User: The target is a SPOR domain-containing protein from a termite gut metagenome, with this sequence: MLGTRHTGDEVKILKISGYRVQLYAGNNSREAHNYVTTLASKVKELFPDTEVYTFFTPPRWICQAGDFSTIEEAEAMLHQLKSFLLLKDMFIVKEQINVRL

The starting minibinder is: DNEEDEYERRARFRERRKEYEQLIKDKEEQIDELEEQQKNVNGDISRRIRPLIRQARRLLRIAKGSKDEEVIEEKLFMILFLLMSIMILFIQAN

Folding the sequences together gives this model.
């Protein structure tokens, strides 16, 4: 258990390159912030095993779903979300993802 | 210069308008589908879903009639969240 690495040893979470599904990218407004917050809450309720992330990357509020190590997994989630959400501008992004060991 | 800027603004607005019209059509189709599906669930769940569908249709009419992008976007998000609430009710019916 002892090592010189900082990630993955004590927290049991790895940050690796992977994929997420971007659900929404709004502007820098209170409305966009409210939209991503509500969207994240609803997606989590519909898909409780999927992590949902909201964050601000100026000038946009961003909502993303999942931590997928393969593009095939991300494509499956994207297809599922499109059938449920009818959000037109969803797409797969490359991100540093959180993998729980 | 002013003509170039105005042309680009009108072109971007026209393109965004097409996107909103498609989203409105997609939401209308989803509302129709969910309204058909709720007829097949028990009456307690159906009674909870029907007012949400009515509200979603009311918001859809507002979005269809609006020339304000902010109003259209607001109503489309409200419709989305109502549809997600309906889907949650369907899951709970199982």
């Amino acid at each position: 258990m002892l090592g010189t690495r900082h990630t993955g040893d004590e927290v049991k979470i790895l940050k690796i390159s992977g994929y997420r599904v971007q659900l929404y990218a709004g502007n820098n407004s209170r409305e966009a912030h409210n939209y991503v917050t509500t969207l994240a809450s609803k997606v989590k309720e519909l898909f409780p095993d999927t992590e949902v992330y909201t964050f601000f990357t100026p000038p946009r509020w961003i909502c993303q779903a999942g931590d997928f190590s393969t593009i095939e997994e991300a494509e499956a989630m994207l297809h599922q979300l499109k059938s449920f959400l009818l959000l037109k501008d969803m797409f797969i992004v490359k991100e540093q993802i959180n993998v729980r060991l | 210069d002013n003509e170039e800027d105005e042309y680009e603004r009108r072109a971007r607005f026209r393109e965004r308008r097409k996107e909103y019209e498609q989203l409105i059509k997609d939401k209308e189709e989803q509302i129709d589908e969910l309204e058909e599906q709720q007829k097949n669930v028990n009456g307690d769940i159906s009674r909870r879903i029907r007012p949400l569908i009515r509200q979603a249709r009311r918001l859809l009419r507002i979005a269809k009639g609006s020339k304000d992008e902010e109003v259209i976007e607001e109503k489309l998000f409200m419709i989305l969240f109502l549809l997600m609430s309906i889907m949650i009710l369907f899951i709970q019916a199982n």

How does it sit on the target?

Expert: Mostly through its third helix. Binder Phe77 rests on target Tyr24 and Tyr35, while binder Phe81, Met84 and Ile88 follow a target helix from Tyr35 to Leu46. Binder Ser85 hydrogen-bonds to Lys42 on that helix. Binder Leu80 and Met87 meet the target loop around Phe84 and Leu85. From the binder's first helix, Lys27 and Gln30 hydrogen-bond to that loop's backbone, and Asp26 forms a salt bridge with target Lys88.

All structures and changes in binding here are computed, not measured. Each variant is built on the best design so far, the incumbent, and compared with it.

User: What does mutating binder Ser85 to Ala do?

Expert: Predicted affinity falls sharply, and the complex has no reliable pose. Alanine lacks the hydroxyl that bonds to target Lys42, which suggests that this lysine needs a polar partner.

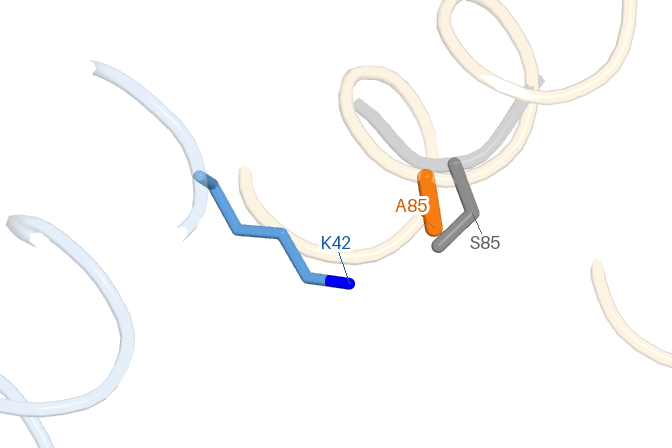
Ser85 to Ala beside target Lys42, with the old side chain gray, the new one orange and target residues blue. In every panel, a dashed line is a polar contact in that particular model; the description keeps to bonds found in a majority of the models.

User: And Lys27 to Arg together with Phe77 to Gln?

Expert: The variant ranks far worse and cannot be placed with confidence. Glutamine removes the ring that lies against target Tyr24 and Tyr35, and arginine alters the group bonding to the backbone of target Leu86. Either could be responsible.

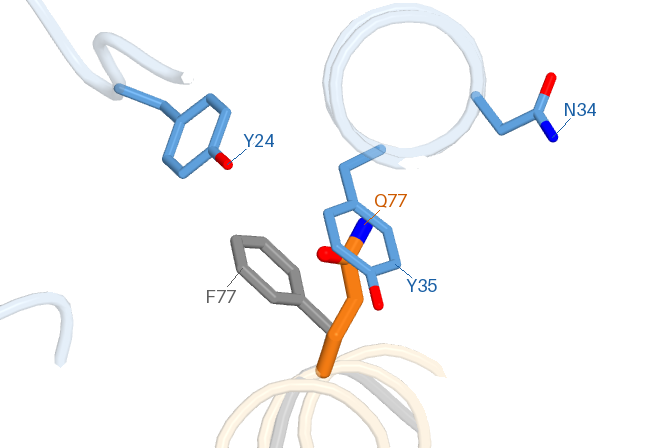
Phe77 to Gln, laid onto the earlier design's pose, with target Tyr24, Asn34 and Tyr35.

User: What about Phe81 to Asp?

Expert: Predicted affinity decreases greatly, with no dependable pose. Phe81 covers target Tyr35, Thr38 and Leu39, and a short, charged side chain is probably costly to bury on this largely nonpolar patch.

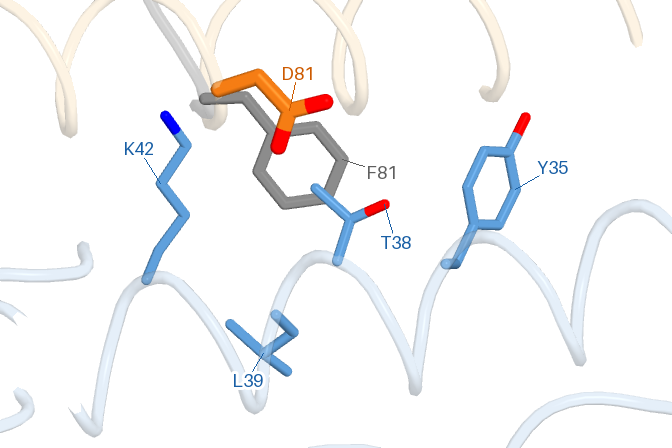
Phe81 to Asp, laid onto the earlier design's pose, with target Tyr35, Thr38, Leu39 and Lys42.

User: How does Phe81 to Met fare?

Expert: It ranks far worse too, and its placement is uncertain. Methionine is hydrophobic, so that property alone seems insufficient. Its flexible, unbranched chain may fit the patch around target Tyr35 and Leu39 poorly.

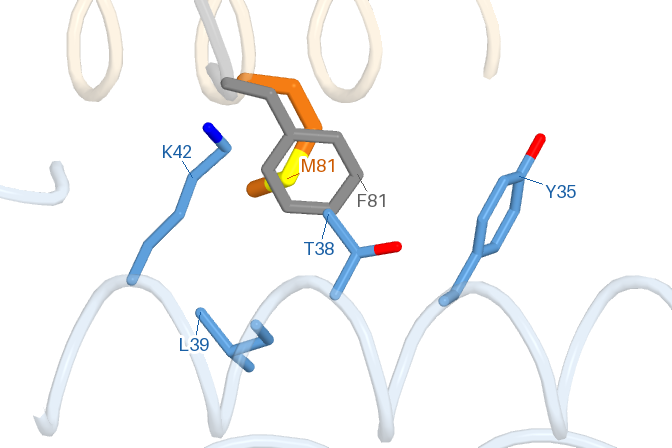
Phe81 to Met with target Tyr35, Thr38, Leu39 and Lys42.

User: What happens with Ser85 to Asp?

Expert: Predicted affinity rises. The hydrogen bond to target Lys42 becomes a salt bridge, and opposite charges plausibly hold better than a hydroxyl and a lysine do. Elsewhere, binder Glu19 gains a salt bridge with target Lys88. This variant becomes the incumbent.

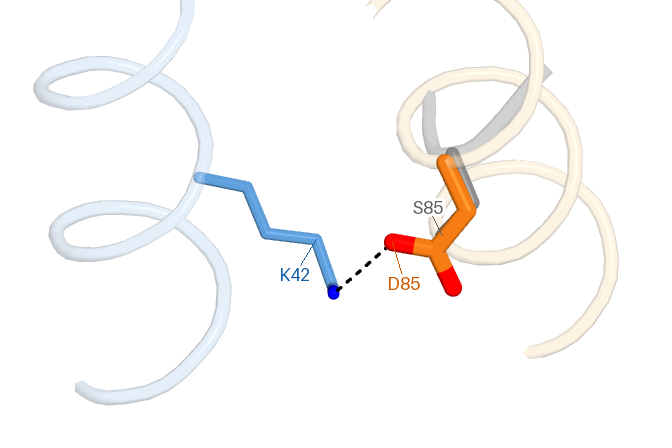
Ser85 to Asp beside target Lys42.

User: Suppose Asp26 and Asp85 both become Asn.

Expert: That ranks far worse. Binder position 26 only grazes target Leu86, before and after. At 85, the salt bridge with target Lys42 gives way to a hydrogen bond, and binder Phe81 also loses touch with that lysine. The lost charge pairing is a likely cause, though the two mutations are not separated.

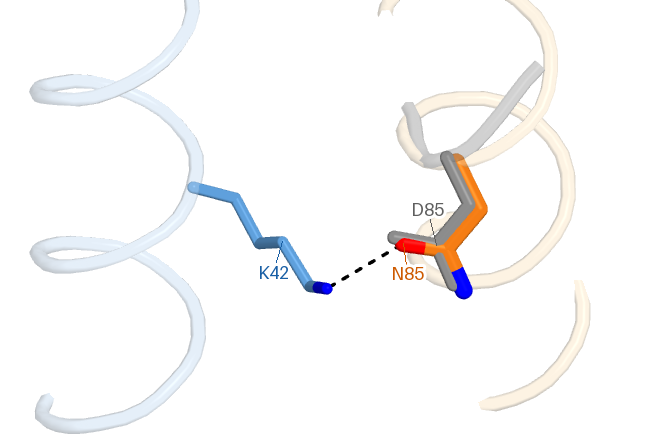
Asp85 to Asn beside target Lys42.

User: What does Phe77 to Arg do?

Expert: Predicted affinity is about unchanged, so the incumbent stays. In the incumbent, Phe77 touches target Tyr24, Tyr35 and Leu87. Arginine keeps only Tyr35, while binder Ile88 picks up contact with target Lys42. Arginine's long chain and flat end can lie against a ring, which may let it stand in for phenylalanine.

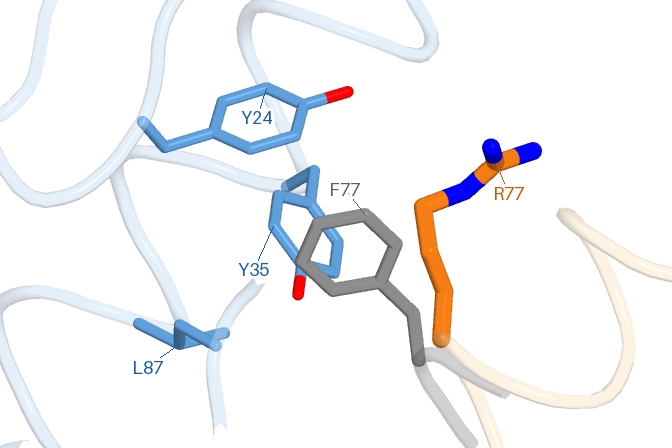
Phe77 to Arg with target Tyr24, Tyr35 and Leu87.

User: And Phe77 to Arg combined with Ile91 to Lys?

Expert: The pair ranks better, and both mutations are carried forward. Ile91, further along the third helix, hardly reaches target Leu46, whereas Lys91 hydrogen-bonds to the backbone of target Glu45. Arg77 now lies against both target tyrosines, and binder Ile88 again meets Lys42. Since Arg77 alone is neutral, the gain seems to come from adding Lys91, whose positive tip suits exposed carbonyls near the end of a helix.

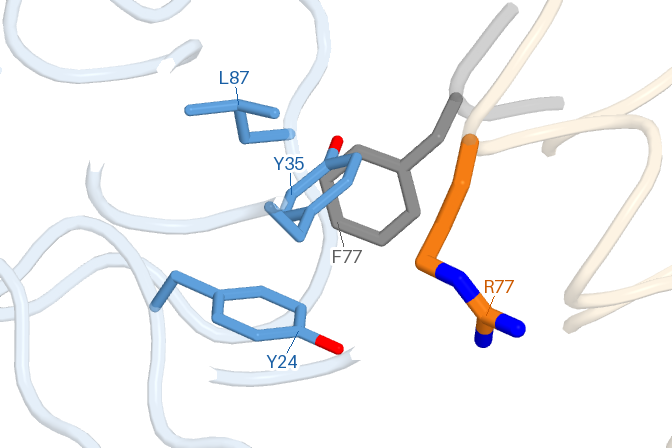
Phe77 to Arg, in the variant with Lys91, with target Tyr24, Tyr35 and Leu87.

User: What about Pro51 to Ala, in the second helix?

Expert: It ranks about level and is not kept. Neither residue has a lasting contact with the target. Alanine generally suits a helix better than proline, but no benefit shows here.

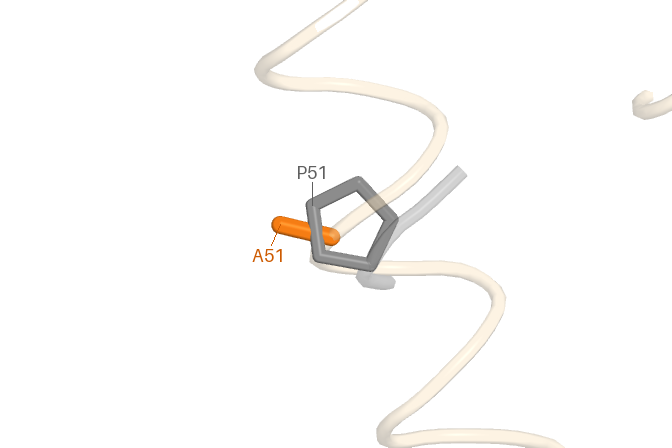
Pro51 to Ala, with no target residue close enough to be drawn.

User: How does Phe81 to Tyr do?

Expert: Predicted affinity falls steeply, and no trustworthy pose emerges. The only addition is a hydroxyl. Phe81 sits against target Tyr35, Thr38, Leu39 and Lys42, where there may be neither room nor a bonding partner for that group.

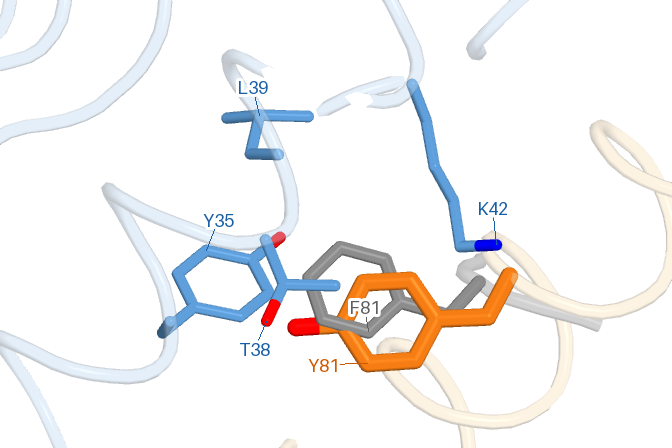
Phe81 to Tyr with target Tyr35, Thr38, Leu39 and Lys42.

User: And Met84 to Phe?

Expert: There is a large decrease in predicted affinity. The ring touches the same target residues as methionine: Leu39, Lys42, Val43, Leu46 and Leu85. Around it, however, binder Arg77 loses target Tyr24, binder Ile88 loses Lys42, and binder Lys91 shifts its backbone bond from Glu45 to Leu46. A rigid, bulkier side chain in this pocket may push the helix out of position.

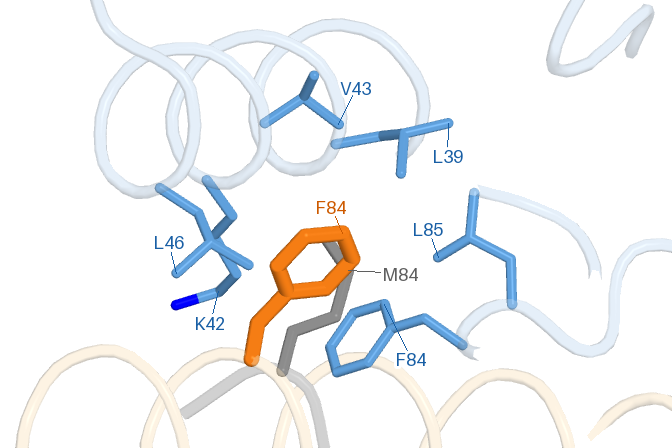
Met84 to Phe with target Leu39, Lys42, Val43, Leu46, Phe84 and Leu85.

User: What if Arg77 becomes Asp?

Expert: The variant ranks worse. Aspartate still touches target Tyr35 and adds a hydrogen bond to it, but no longer reaches Tyr24. Phenylalanine and arginine both offer a larger, flat surface, which appears to be worth more here than that bond.

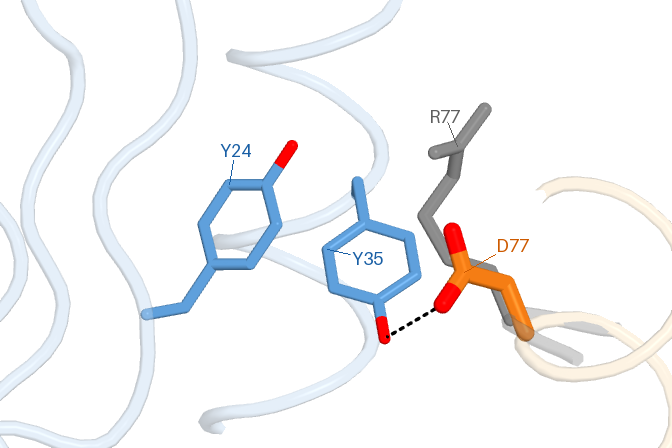
Arg77 to Asp with target Tyr24 and Tyr35.

User: How about Arg77 back to Phe, with Leu80 to Tyr?

Expert: Predicted affinity decreases sharply, leaving no credible pose. Phenylalanine is tolerated at 77 in earlier designs, so suspicion falls on Tyr80, although it is not tested alone. Binder Leu80 nestles against target Leu85 and Leu87, where a larger ring with a polar tip may not fit.

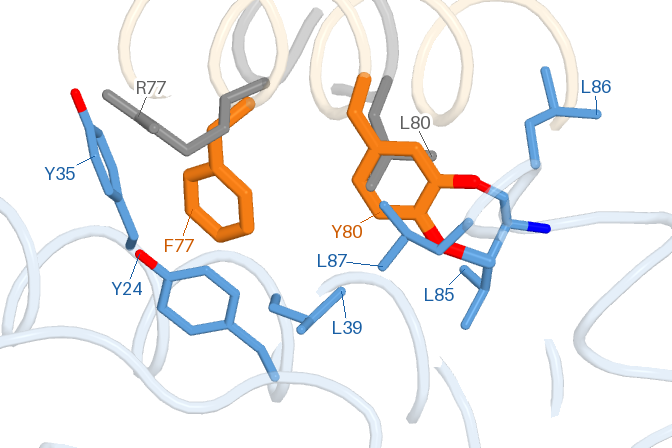
Leu80 to Tyr and Arg77 to Phe with target Tyr24, Tyr35, Leu39, Leu85, Leu86 and Leu87.

User: What does Ile88 to Trp do?

Expert: It ranks far worse. Tryptophan keeps isoleucine's contacts with target Glu45 and Leu46 but loses Lys42. As with Met84 to Phe, binder Arg77 leaves target Tyr24 and binder Lys91 moves its bond from Glu45 to Leu46. Extra bulk again seems to disturb how the helix sits.

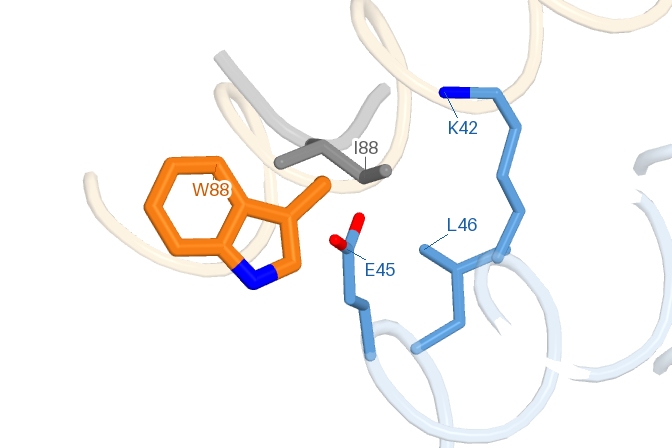
Ile88 to Trp with target Lys42, Glu45 and Leu46.

User: And Asp85 to Tyr?

Expert: Predicted affinity falls a long way, and the binder has no convincing placement. Tyrosine cannot form the salt bridge with target Lys42. It has a hydroxyl, as the starting serine does, but carries it on a large ring that probably holds it in the wrong place.

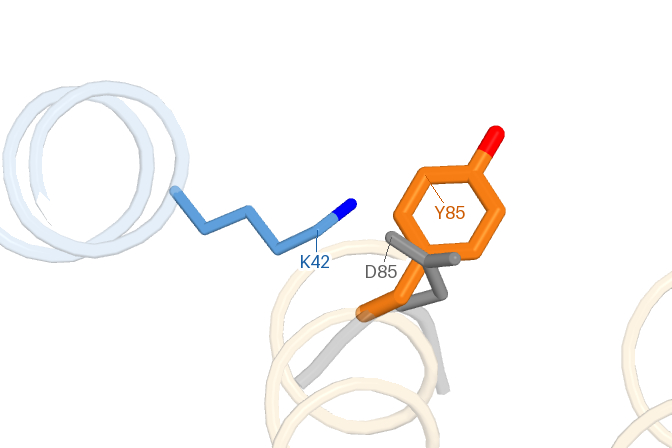
Asp85 to Tyr, laid onto the earlier design's pose, with target Lys42.

User: What happens with Ile79 to Ala?

Expert: Predicted affinity increases, making this the incumbent. Neither residue at this third-helix position touches the target consistently, but other contacts shift. Binder Glu73 gains contact with target Leu86 and Lys88, and binder Lys27 moves its backbone bond from target Leu85 to Ser83. Binder Gln30 loses its bond to target Phe84, and binder Leu80 loses target Leu87. The smaller side chain may let the binder's helices settle differently, though the contacts do not clearly explain the gain.

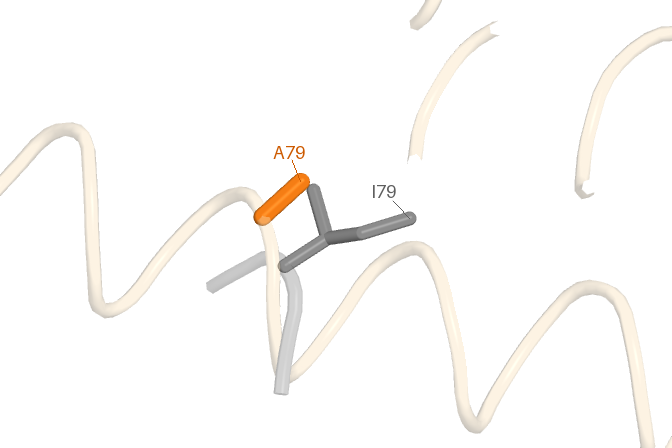
Ile79 to Ala, with no target residue close enough to be drawn.

User: What about Ile31 to Ala together with Phe81 to Leu?

Expert: The ranking is essentially the same, so neither is kept. Position 31, in the binder's first helix, stays clear of the interface. Leu81 preserves the contacts with target Tyr35, Thr38, Leu39 and Lys42, and binder Asp85 adds packing against Lys42. At least in this background, position 81 needs no ring. Branched leucine may mimic phenylalanine's shape better than methionine does.

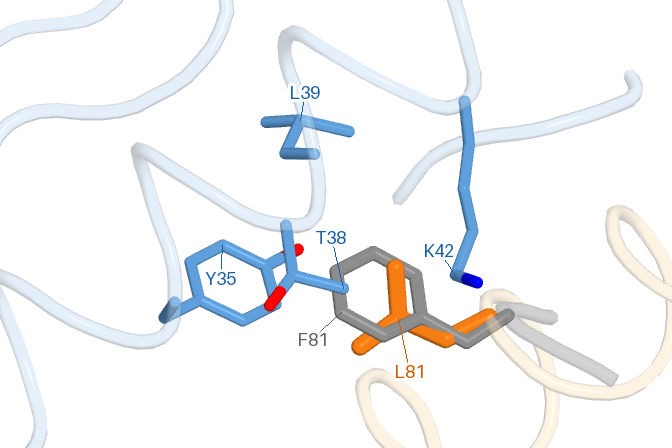
Phe81 to Leu with target Tyr35, Thr38, Leu39 and Lys42.

User: Which design is best overall?

Expert: The one carrying Phe77 to Arg, Ile79 to Ala, Ser85 to Asp and Ile91 to Lys. It ranks far better than the start, and its interface is predicted with confidence.

Its sequence is: DNEEDEYERRARFRERRKEYEQLIKDKEEQIDELEEQQKNVNGDISRRIRPLIRQARRLLRIAKGSKDEEVIEEKLRMALFLLMDIMILFKQAN

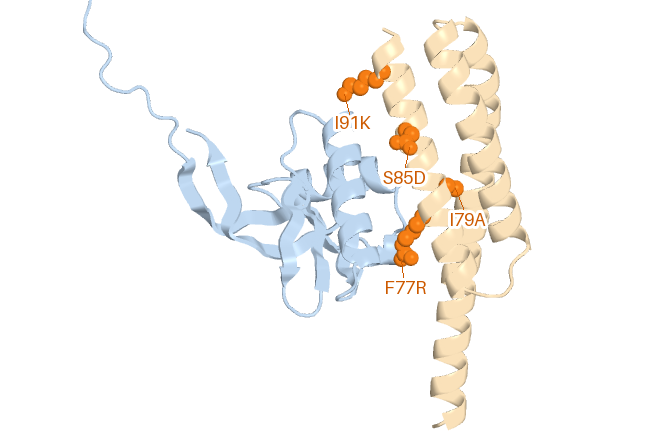
The whole final complex, with the target pale blue, the binder pale orange and side chains that differ from the start as orange spheres.

User: So what does this target want from a binder?

Expert: The predictions favor a helix with a closely fitted nonpolar face. Binder Phe81, Met84 and Ile88 cover the target helix from Tyr35 to Leu46, while binder Leu76, Leu80, Met84 and Met87 meet the target loop from Phe84 to Leu86. Position 81 takes phenylalanine, or apparently leucine, but fares badly with aspartate, methionine or tyrosine. Larger aromatics are best avoided at 84 and 88, and probably at 80.

Around that core, they favor a short acidic side chain at binder 85 for target Lys42, and a lysine at 91 to reach the backbone of target Glu45. Position 77 suits arginine or phenylalanine against target Tyr24 and Tyr35, and aspartate does worse. In the final model, Arg77 also forms a salt bridge with target Asp89, although it lies near the like charge of target Lys88. That lysine pairs with binder Glu73, while binder Lys27 bonds to the backbone of target Ser83. Away from the interface, the predictions prefer a small alanine to isoleucine at binder 79.